# Substitutions in a minibinder against a cyanobacterial ferredoxin

Target, a ferredoxin from Cyanobacteriota: MPTIKFVKEDAEVTAADGANLRQKAIDNGVDIYTFTGKMMNCGGYGQCALCVVEIAEGLENLSPRTAVEEKKLKKRPSNCRLACQTLVNGPISVVTKPKKKK

Starting design, a 93-residue helical minibinder: SNEREARAKRAFRELFNRFEKVFDEKMERGEKMSDDEAVELFFKLIEEMKKENPGERAMNDFMEEFNKLSLDEKENVALEMLDIVEDRWEERQ

Predicted structure:
Amino acid sequence: MPTIKFVKEDAEVTAADGANLRQKAIDNGVDIYTFTGKMMNCGGYGQCALCVVEIAEGLENLSPRTAVEEKKLKKRPSNCRLACQTLVNGPISVVTKPKKKK
Amino acid sequence: SNEREARAKRAFRELFNRFEKVFDEKMERGEKMSDDEAVELFFKLIEEMKKENPGERAMNDFMEEFNKLSLDEKENVALEMLDIVEDRWEERQ
């Protein structure tokens, strides 16, 4: 079973293949949203692109990027994903709330 | 709790709409908004909204949550708002 490591939270969770990254974070008490994200997000239905995470390791173990991700993540590094659009099929390391300012 | 959350989000949406309007007007003039200008505008708009409707539930619910943030975190909200309006402006070009 794949392991999801949340780097900032120093937490590790196991997930079945195909687990939704956003849902696993929520179910395990990992807060993926900034204040702005909490105020503007629409409950994870994919309508607002505010669940951005950076994949430090294991990017190849994830479902392919969706059309929504391709559009919304154009200005982000290529190892960023929308947690709500991401299925986990192998071990990964995740950085929540990646800084955009640079 | 759901009603409070919804009210806080409504106040935040109004703040965002006012912020985007000022940002868009600046972009129409061929200008750019700096990080410092964004932070200044953000706090200015919060103060204006507080004065326009003192005691409004939505604004109070928003301020209650917002005031849990440190100053650095509050400024980061403004900078995230700037990023969002910049992205939205570019999508409309």
């Amino acid at each position: 079973m794949p392991t999801i490591k949340f780097v900032k939270e120093d937490a590790e969770v196991t997930a079945a293949d195909g687990a939704n990254l956003r849902q696993k974070a929520i179910d395990n008490g990992v807060d993926i949203y900034t204040f702005t994200g909490k105020m503007m997000n629409c409950g994870g239905y994919g309508q607002c692109a505010l669940c951005v995470v950076e994949i430090a390791e294991g990017l190849e173990n994830l479902s392919p990027r969706t059309a929504v991700e391709e559009k919304k993540l154009k200005k982000r590094p290529s190892n960023c994903r929308l947690a709500c659009q991401t299925l986990v099929n192998g071990p990964i390391s995740v950085v929540t709330k990646p800084k955009k300012k640079k | 709790s759901n009603e409070r959350e919804a009210r806080a989000k409504r106040a935040f949406r109004e703040l965002f709409n006012r912020f985007e309007k000022v940002f868009d007007e600046k972009m129409e003039r061929g200008e750019k908004m700096s990080d410092d200008e964004a932070v200044e505008l953000f706090f200015k708009l919060i103060e204006e909204m507080k004065k326009e409707n003192p005691g409004e539930r939505a604004m109070n619910d928003f301020m209650e949550e917002f005031n849990k943030l440190s100053l650095d975190e509050k400024e980061n909200v403004a900078l995230e708002m700037l990023d969002i309006v910049e992205d939205r402006w570019e999508e409309r070009q």

The site on the target centres on a short helix carrying Phe35, Thr36, Lys38 and Met39, flanked by the loop residues Thr34 and Met40, with Leu50 nearby. The rest is largely basic: Lys71, Lys72, Lys75 and a tail running from Pro98 through Lys99 to Lys102.

The structures here are predictions, and every binding outcome is inferred from them without any measurement.

## Ala8Val and Asn76Gln

What Ala8Val and Asn76Gln do to predicted binding is strengthen it. Valine keeps alanine's contact with target Met39. In helix 4, where Asn76 had no steady partner, the longer glutamine lies against target Lys99 and Lys100 and hydrogen-bonds to the Lys100 backbone. Binder Asp72 also gains a salt bridge to Lys99. A better grip on the tail may explain the gain, though neither substitution is tested alone. Both carry forward.

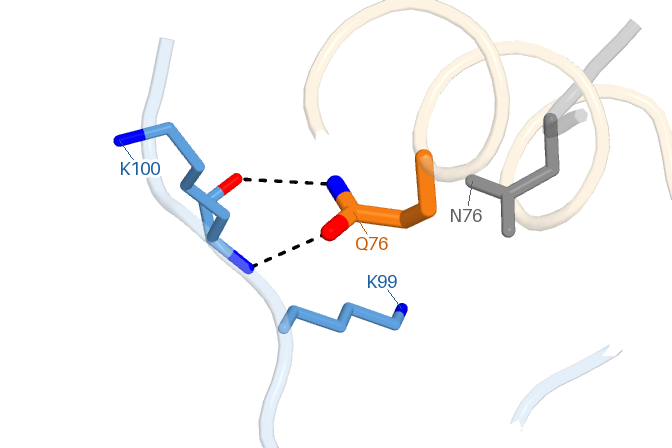
Asn76Gln beside target Lys99 and Lys100, with the old side chain gray, the new one orange and target residues blue. Throughout, dashed lines are the polar contacts of just the one model drawn; the discussion ignores those that don't recur across predictions.

## Glu75Leu and Asp83Arg

With Glu75Leu and Asp83Arg included, the binder is expected to track the running best closely. Binder position 75 makes no steady contact either way. Arg83 gives up a salt bridge to target Lys100 and sits near the like-charged Lys102, while binder Asp72 and Gln76 let go of the tail. New salt bridges from binder Asp35 and Asp87 to target lysines may compensate. Neither substitution is kept.

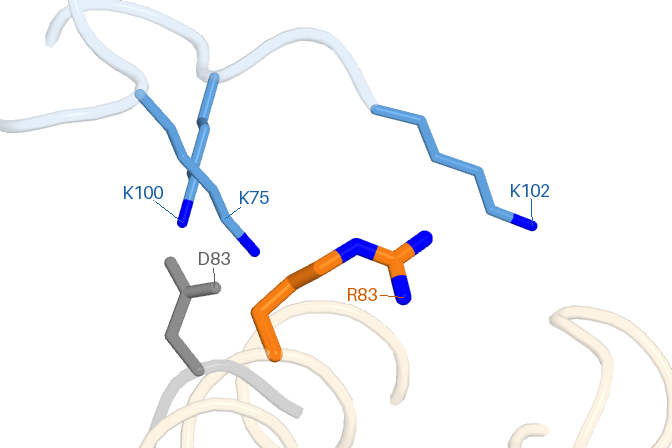
Asp83Arg with target Lys75, Lys100 and Lys102.

## Leu79Tyr and Glu86Tyr

According to the prediction, the Leu79Tyr and Glu86Tyr variant binds no differently from the running best, which stays. Tyr79 only grazes the target's tail, as leucine did. Tyr86 loses the salt bridge to target Lys75, so that pairing seems dispensable here.

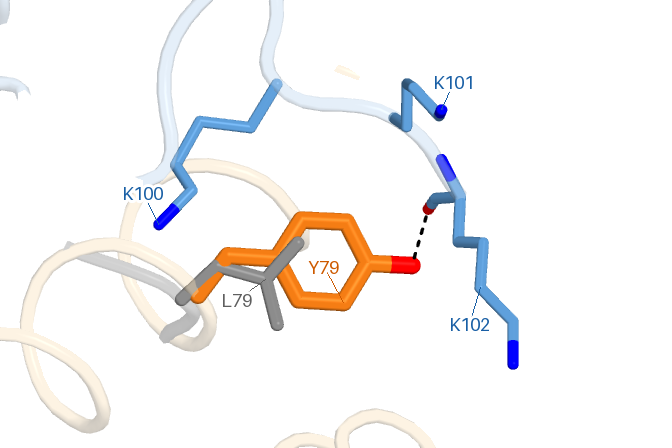
Leu79Tyr near target Lys100, Lys101 and Lys102.

## Asp72Trp and Glu80His

For Asp72Trp with Glu80His, the computed result is a loss relative to the running best, and both are dropped. His80 still rests on target Thr34 and Thr36 but lacks glutamate's hydrogen bonds to them. Trp72 cannot form the salt bridge to target Lys99, binder Gln76 loses its hold on Lys99 and the Lys100 backbone, and binder Ile84 leaves target Met40. Either substitution could be responsible.

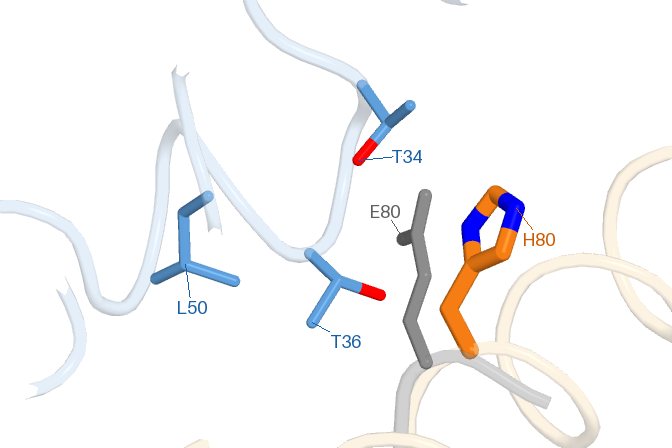
Glu80His with target Thr34, Thr36 and Leu50.

## Lys9Trp, Asp35Glu and Glu75Trp

Carrying Lys9Trp, Asp35Glu and Glu75Trp, the binder underperforms the running best in the model and is set aside. Trp9 keeps lysine's contact with target Met39, hydrogen-bonds to its backbone and reaches Cys42. Binder Glu35 lies closer against target Lys102, and Trp75 finds no partner. These added contacts do not explain the loss.

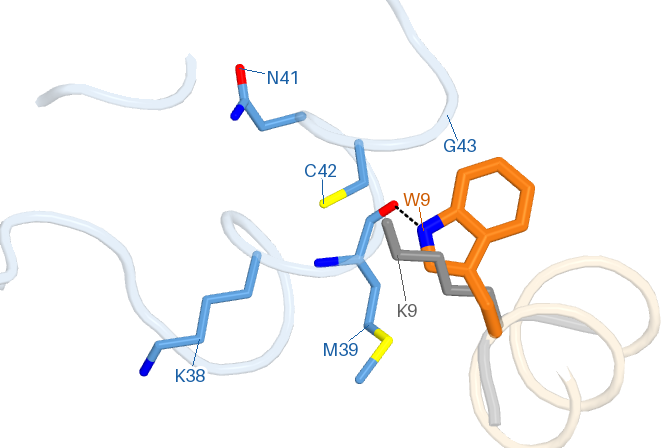
Lys9Trp beside target Met39, Asn41 and Cys42.

## Asp35Ala, Phe66Leu and Glu86Ala

It would seem that Asp35Ala, Phe66Leu and Glu86Ala leave predicted affinity where it was, so none is adopted. Leu66 meets target Phe35 as phenylalanine did, suggesting that an aliphatic side chain serves here. Binder position 35 only brushes the tail before and after, and Ala86 gives up the bridge to target Lys75 at no evident cost.

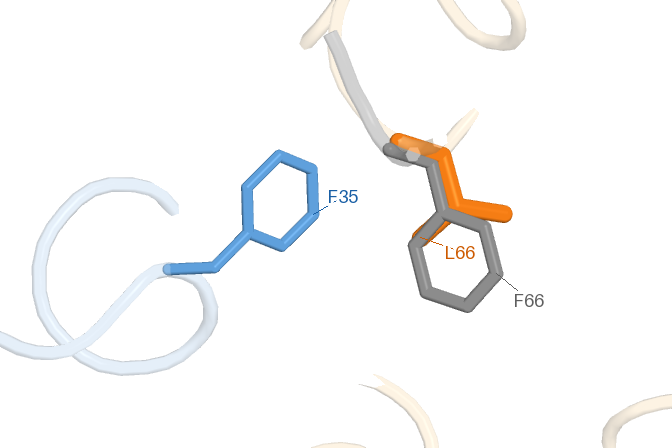
Phe66Leu against target Phe35.

## Glu65Lys, Asp87Asn and Glu90Leu

Glu65Lys, Asp87Asn and Glu90Leu leave modelled binding as it is, and the running best stands. Binder positions 65 and 90 remain peripheral, skimming target Phe35 and Lys74 respectively. Neutral Asn87 loses the salt bridge to target Lys72, perhaps offset by a new one between binder Glu75 and target Lys102.

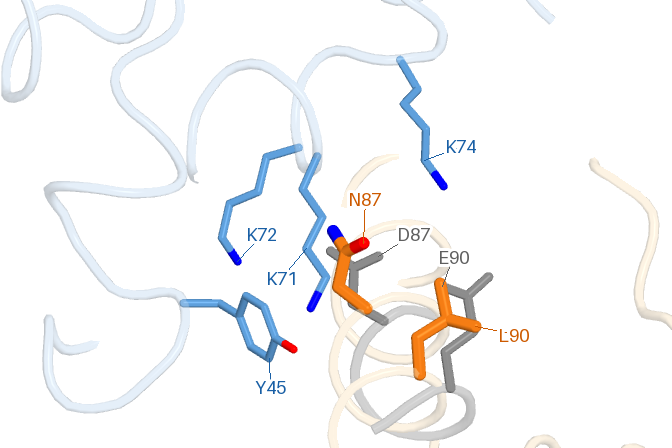
Asp87Asn and Glu90Leu near target Lys71, Lys72 and Lys74.

## Leu79Tyr, Glu80Phe and Asp87Phe

With Leu79Tyr, Glu80Phe and Asp87Phe, the binder is predicted to fall far short of the running best and is discarded. Tyr79 now rests on target Lys100. Phe80 covers target Thr34 and Thr36 but cannot hydrogen-bond to them, and both binder positions 87 and 91 lose their salt bridges to target Lys72. Earlier candidates tolerated Tyr79 and a neutral residue at 87, so suspicion falls mainly on Phe80.

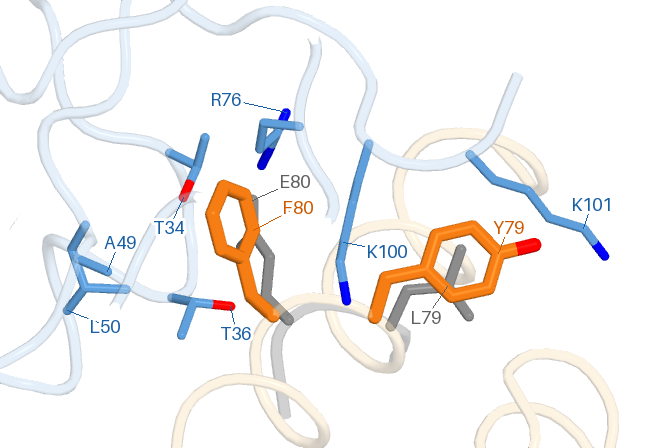
Glu80Phe and Leu79Tyr with target Thr34, Thr36, Leu50 and Lys100.

## Phe16Leu, Lys32Glu and Ile46Val

The prediction has the Phe16Leu, Lys32Glu and Ile46Val variant binding better than the running best. Phe16, in helix 1, had no steady contact in that design, whereas leucine settles against target Met40. A smaller, branched side chain may fit the methionine better, although binder positions 32 and 46, both off the interface, could contribute indirectly. All three carry forward.

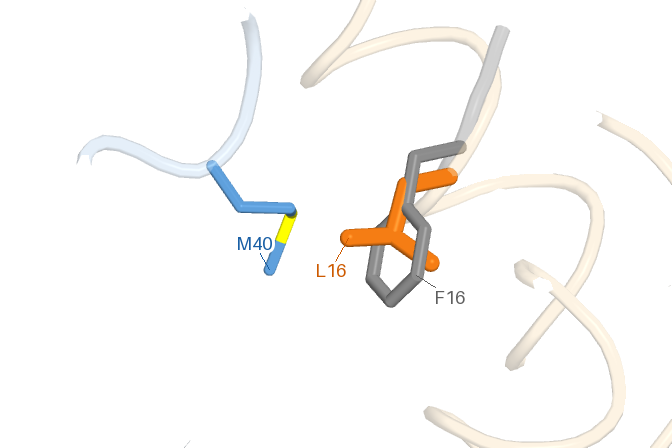
Phe16Leu beside target Met40.

## Glu14Gln, Glu28Lys and Val85Ala

For Glu14Gln, Glu28Lys and Val85Ala, the computed result is parity with the running best. None of these positions engages the target before or after, and none of the substitutions is retained.

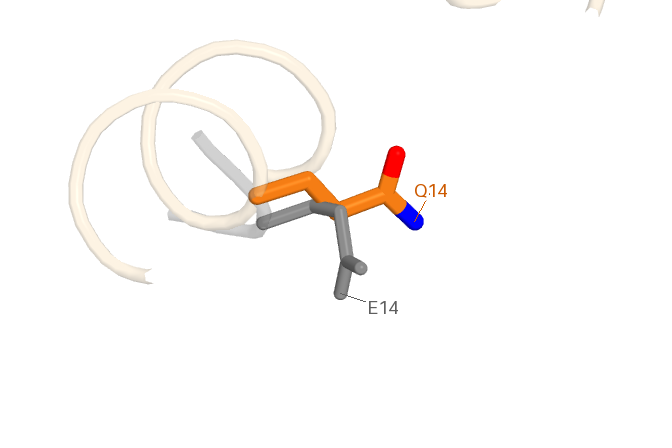
Glu14Gln, with no target residue close enough to draw.

## Glu65Asp, Ile84Ala and Glu86Leu

Carrying Glu65Asp, Ile84Ala and Glu86Leu, the binder underperforms the running best in predicted binding, so these are dropped. Ala84 scarcely reaches target Met40, which isoleucine packed against. Binder Phe12 also leaves target Thr36, and binder Lys9 loses a hydrogen bond to target Asn41. Asp65 stays marginal, and Leu86 loses the bridge to target Lys75 that earlier candidates did without. Lost hydrophobic bulk at 84 is the likeliest cause.

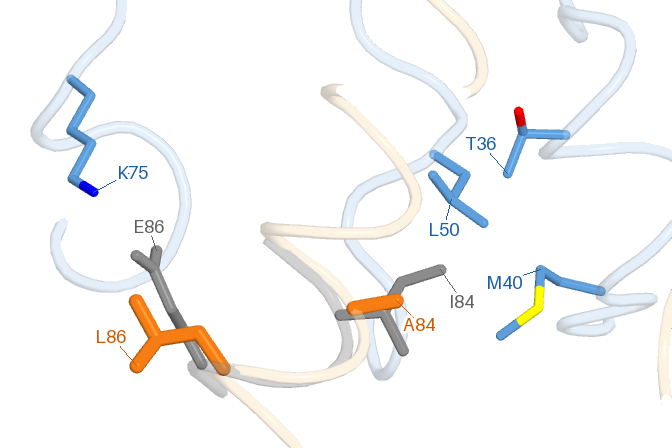
Ile84Ala and Glu86Leu with target Thr36, Met40, Leu50 and Lys75.

## Gln76Lys, Asp83Glu and Glu91Ile

It would seem that Gln76Lys, Asp83Glu and Glu91Ile leave predicted affinity much lower, and none is kept. Binder Lys76 loses all of glutamine's tail contacts, and binder Asp72 parts from target Lys99. Glu83 moves its salt bridge from target Lys100 to target Arg76, while Ile91 gives up only a glancing contact. Repulsion between the new lysine and the basic tail is a plausible contributor.

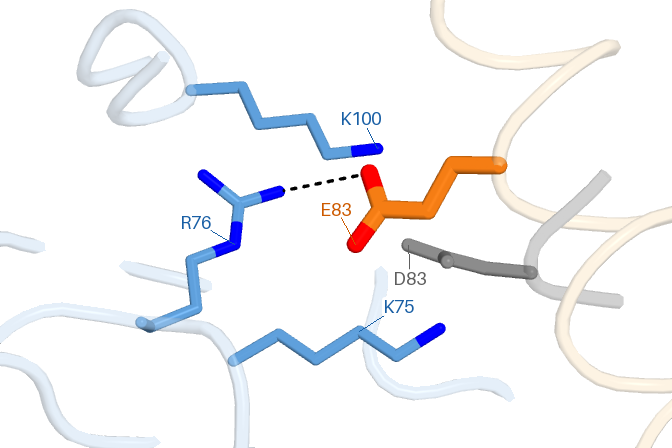
Asp83Glu among target Lys75, Arg76 and Lys100.

## Glu14Gln and Val22Ile

Glu14Gln and Val22Ile leave computed binding unchanged and are not adopted. Both lie in helix 1 without a steady target partner. The hydrogen bond from binder Lys9 to target Asn41 disappears, which suggests it matters little.

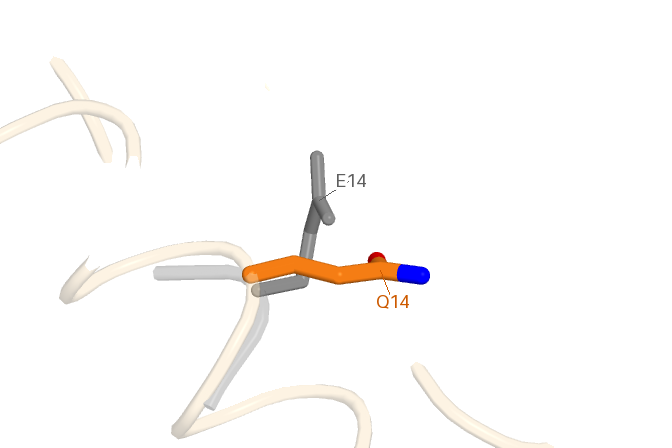
Glu14Gln, shown without any target residue in range.

## Gln76Arg, Glu80Ala and Asp87Glu

With Gln76Arg, Glu80Ala and Asp87Glu included, the binder is expected to trail the running best badly and is set aside. Glu87 preserves the bridge to target Lys72, but Ala80 loses the threonine hydrogen bonds and the packing on target Thr34 and Leu50. Binder Arg76 only skims target Lys99, and binder Asp72 loses its bridge there. Both polar anchors give way together, and a new bridge from binder Glu90 to target Lys75 evidently cannot compensate.

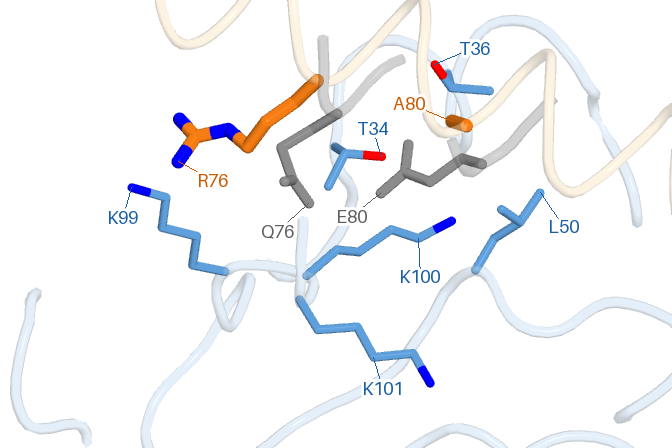
Glu80Ala and Gln76Arg with target Thr34, Thr36, Leu50, Lys99 and Lys100.

## Phe12Arg and Val77Ala

According to the prediction, the Phe12Arg and Val77Ala variant binds far worse than the running best, which stays. Phe12 spanned target Phe35, Thr36, Met39 and Met40. Arginine hydrogen-bonds to the Phe35 backbone and reaches Lys38 but abandons Thr36 and Met40, and binder Val8 and Lys9 come off Met39. Ala77 still touches Phe35 and gains a backbone hydrogen bond to Thr36. The new contacts probably cannot repay placing a charge in this hydrophobic patch.

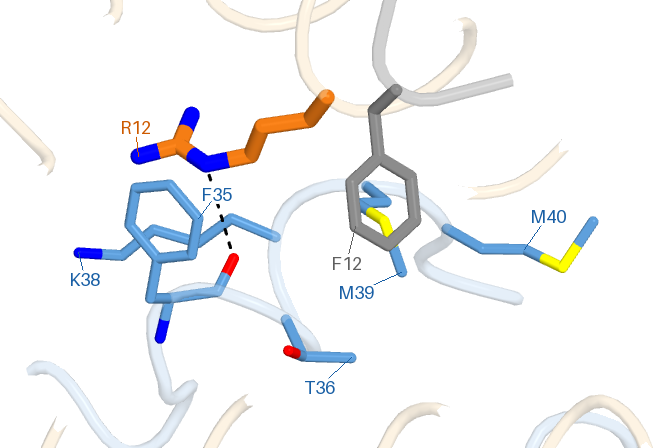
Phe12Arg with target Phe35, Thr36, Lys38, Met39 and Met40.

## Leu16Gln, Phe62Asn and Glu80Gln

For Leu16Gln, Phe62Asn and Glu80Gln, the computed result is a large loss relative to the running best, and the candidate is dropped. The model cannot place this binder reliably, so its contacts are unknown. Amides replace the hydrophobic partners of target Met40 and Phe35 and the carboxylate facing the threonines, and any of these could matter.

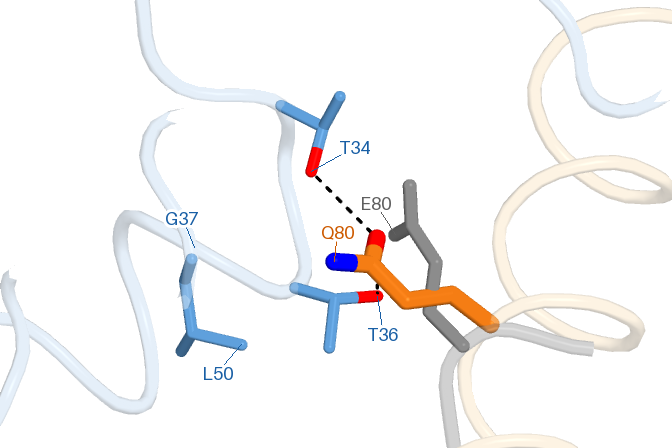
Glu80Gln near target Thr34, Thr36 and Leu50.

## Glu14Gln, Glu25Lys and Leu82His

Carrying Glu14Gln, Glu25Lys and Leu82His, the binder outperforms the running best in predicted binding, and all three carry forward. None steadily touches the target before or after, so contacts offer no explanation. Gln14 appeared in earlier candidates without a gain, which hints at an indirect effect of Lys25 or His82.

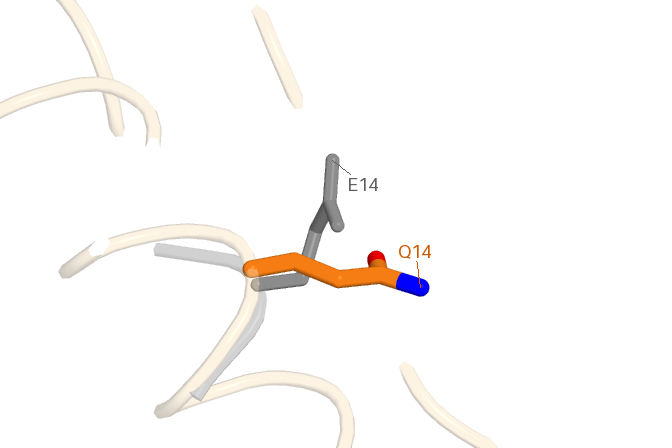
Glu14Gln, with no target residue near enough to appear.

## Asp36Tyr, Leu79Ala and Glu91Val

It would seem that Asp36Tyr, Leu79Ala and Glu91Val leave modelled affinity lower, so none is kept. Tyr36 and Val91 lose salt bridges to target Lys102 and Lys72 respectively. Leu79 now lies on target Lys100 and Lys102 in the running best, but alanine hardly reaches the tail, and binder Gln76 loses Lys99 and its backbone hydrogen bond. The cost may be cumulative.

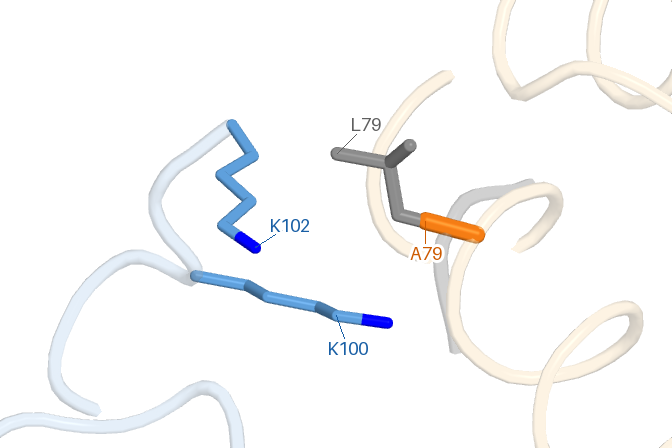
Leu79Ala beside target Lys100 and Lys102.

## Phe12Met, Leu79Ile and Glu86Gln

Phe12Met, Leu79Ile and Glu86Gln weaken predicted binding and are not adopted. Met12 touches the same target residues as phenylalanine, though a flexible chain may fill the space less well than a ring. Ile79 loses target Lys102, Gln86 loses the bridge to target Lys75, and binder Gln76 no longer packs on Lys100. Binder Glu65 moves onto target Phe35 without making up the difference.

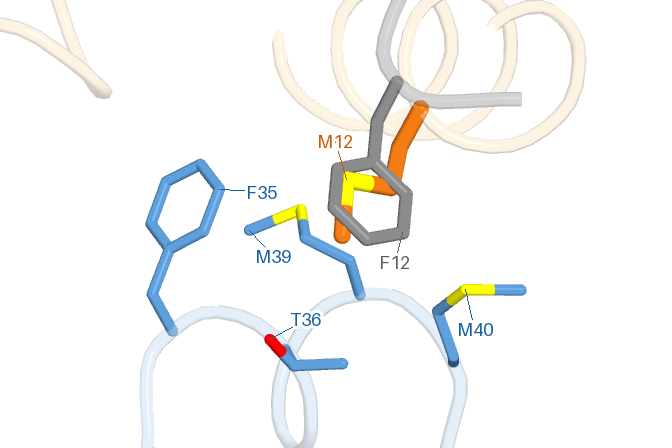
Phe12Met with target Phe35, Thr36, Met39 and Met40.

## The final design

The best design combines Ala8Val, Glu14Gln, Phe16Leu, Glu25Lys, Lys32Glu, Ile46Val, Asn76Gln and Leu82His. It is predicted to bind far better than the starting design, with a confidently modelled interface.

Final sequence: SNEREARVKRAFRQLLNRFEKVFDKKMERGEEMSDDEAVELFFKLVEEMKKENPGERAMNDFMEEFNKLSLDEKEQVALEMHDIVEDRWEERQ

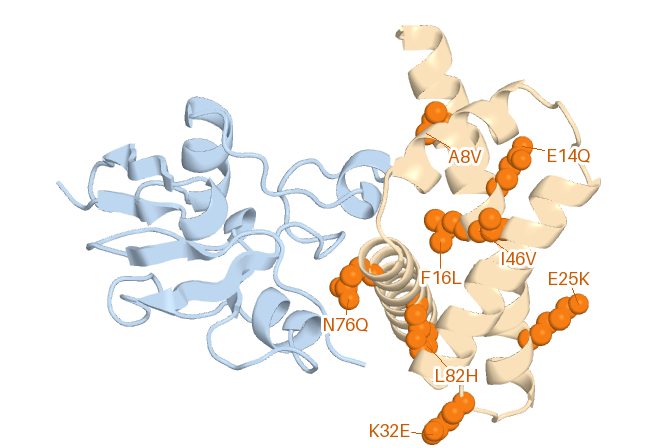
The final complex, with the target pale blue, the binder pale orange and side chains that differ from the start as orange spheres.

## What this target wants

The predictions favor hydrophobic cover for target Phe35, Met39 and Met40. On the binder, that means an aromatic Phe12 at the centre, Val8 on Met39, Leu16 and Ile84 on Met40, and Phe62, Phe66, Leu69 and Val77 around Phe35, with leucine also tolerated at 66.

They also favor Glu80 for hydrogen bonds to target Thr34 and Thr36. Every candidate replacing it fares worse, though each carries other substitutions too. Along the target's tail, they favor a neutral Gln76 reaching the backbone, Leu79 against the lysines, and acidic partners such as Asp36, Asp72 and Asp83. Individual salt bridges from binder positions 83, 86 and 87 appear negotiable.

The changes to avoid, on these predictions, are charged or polar side chains in the hydrophobic patch, a shortened side chain at 84, a positive charge at 76 and loss of the carboxylate at 80.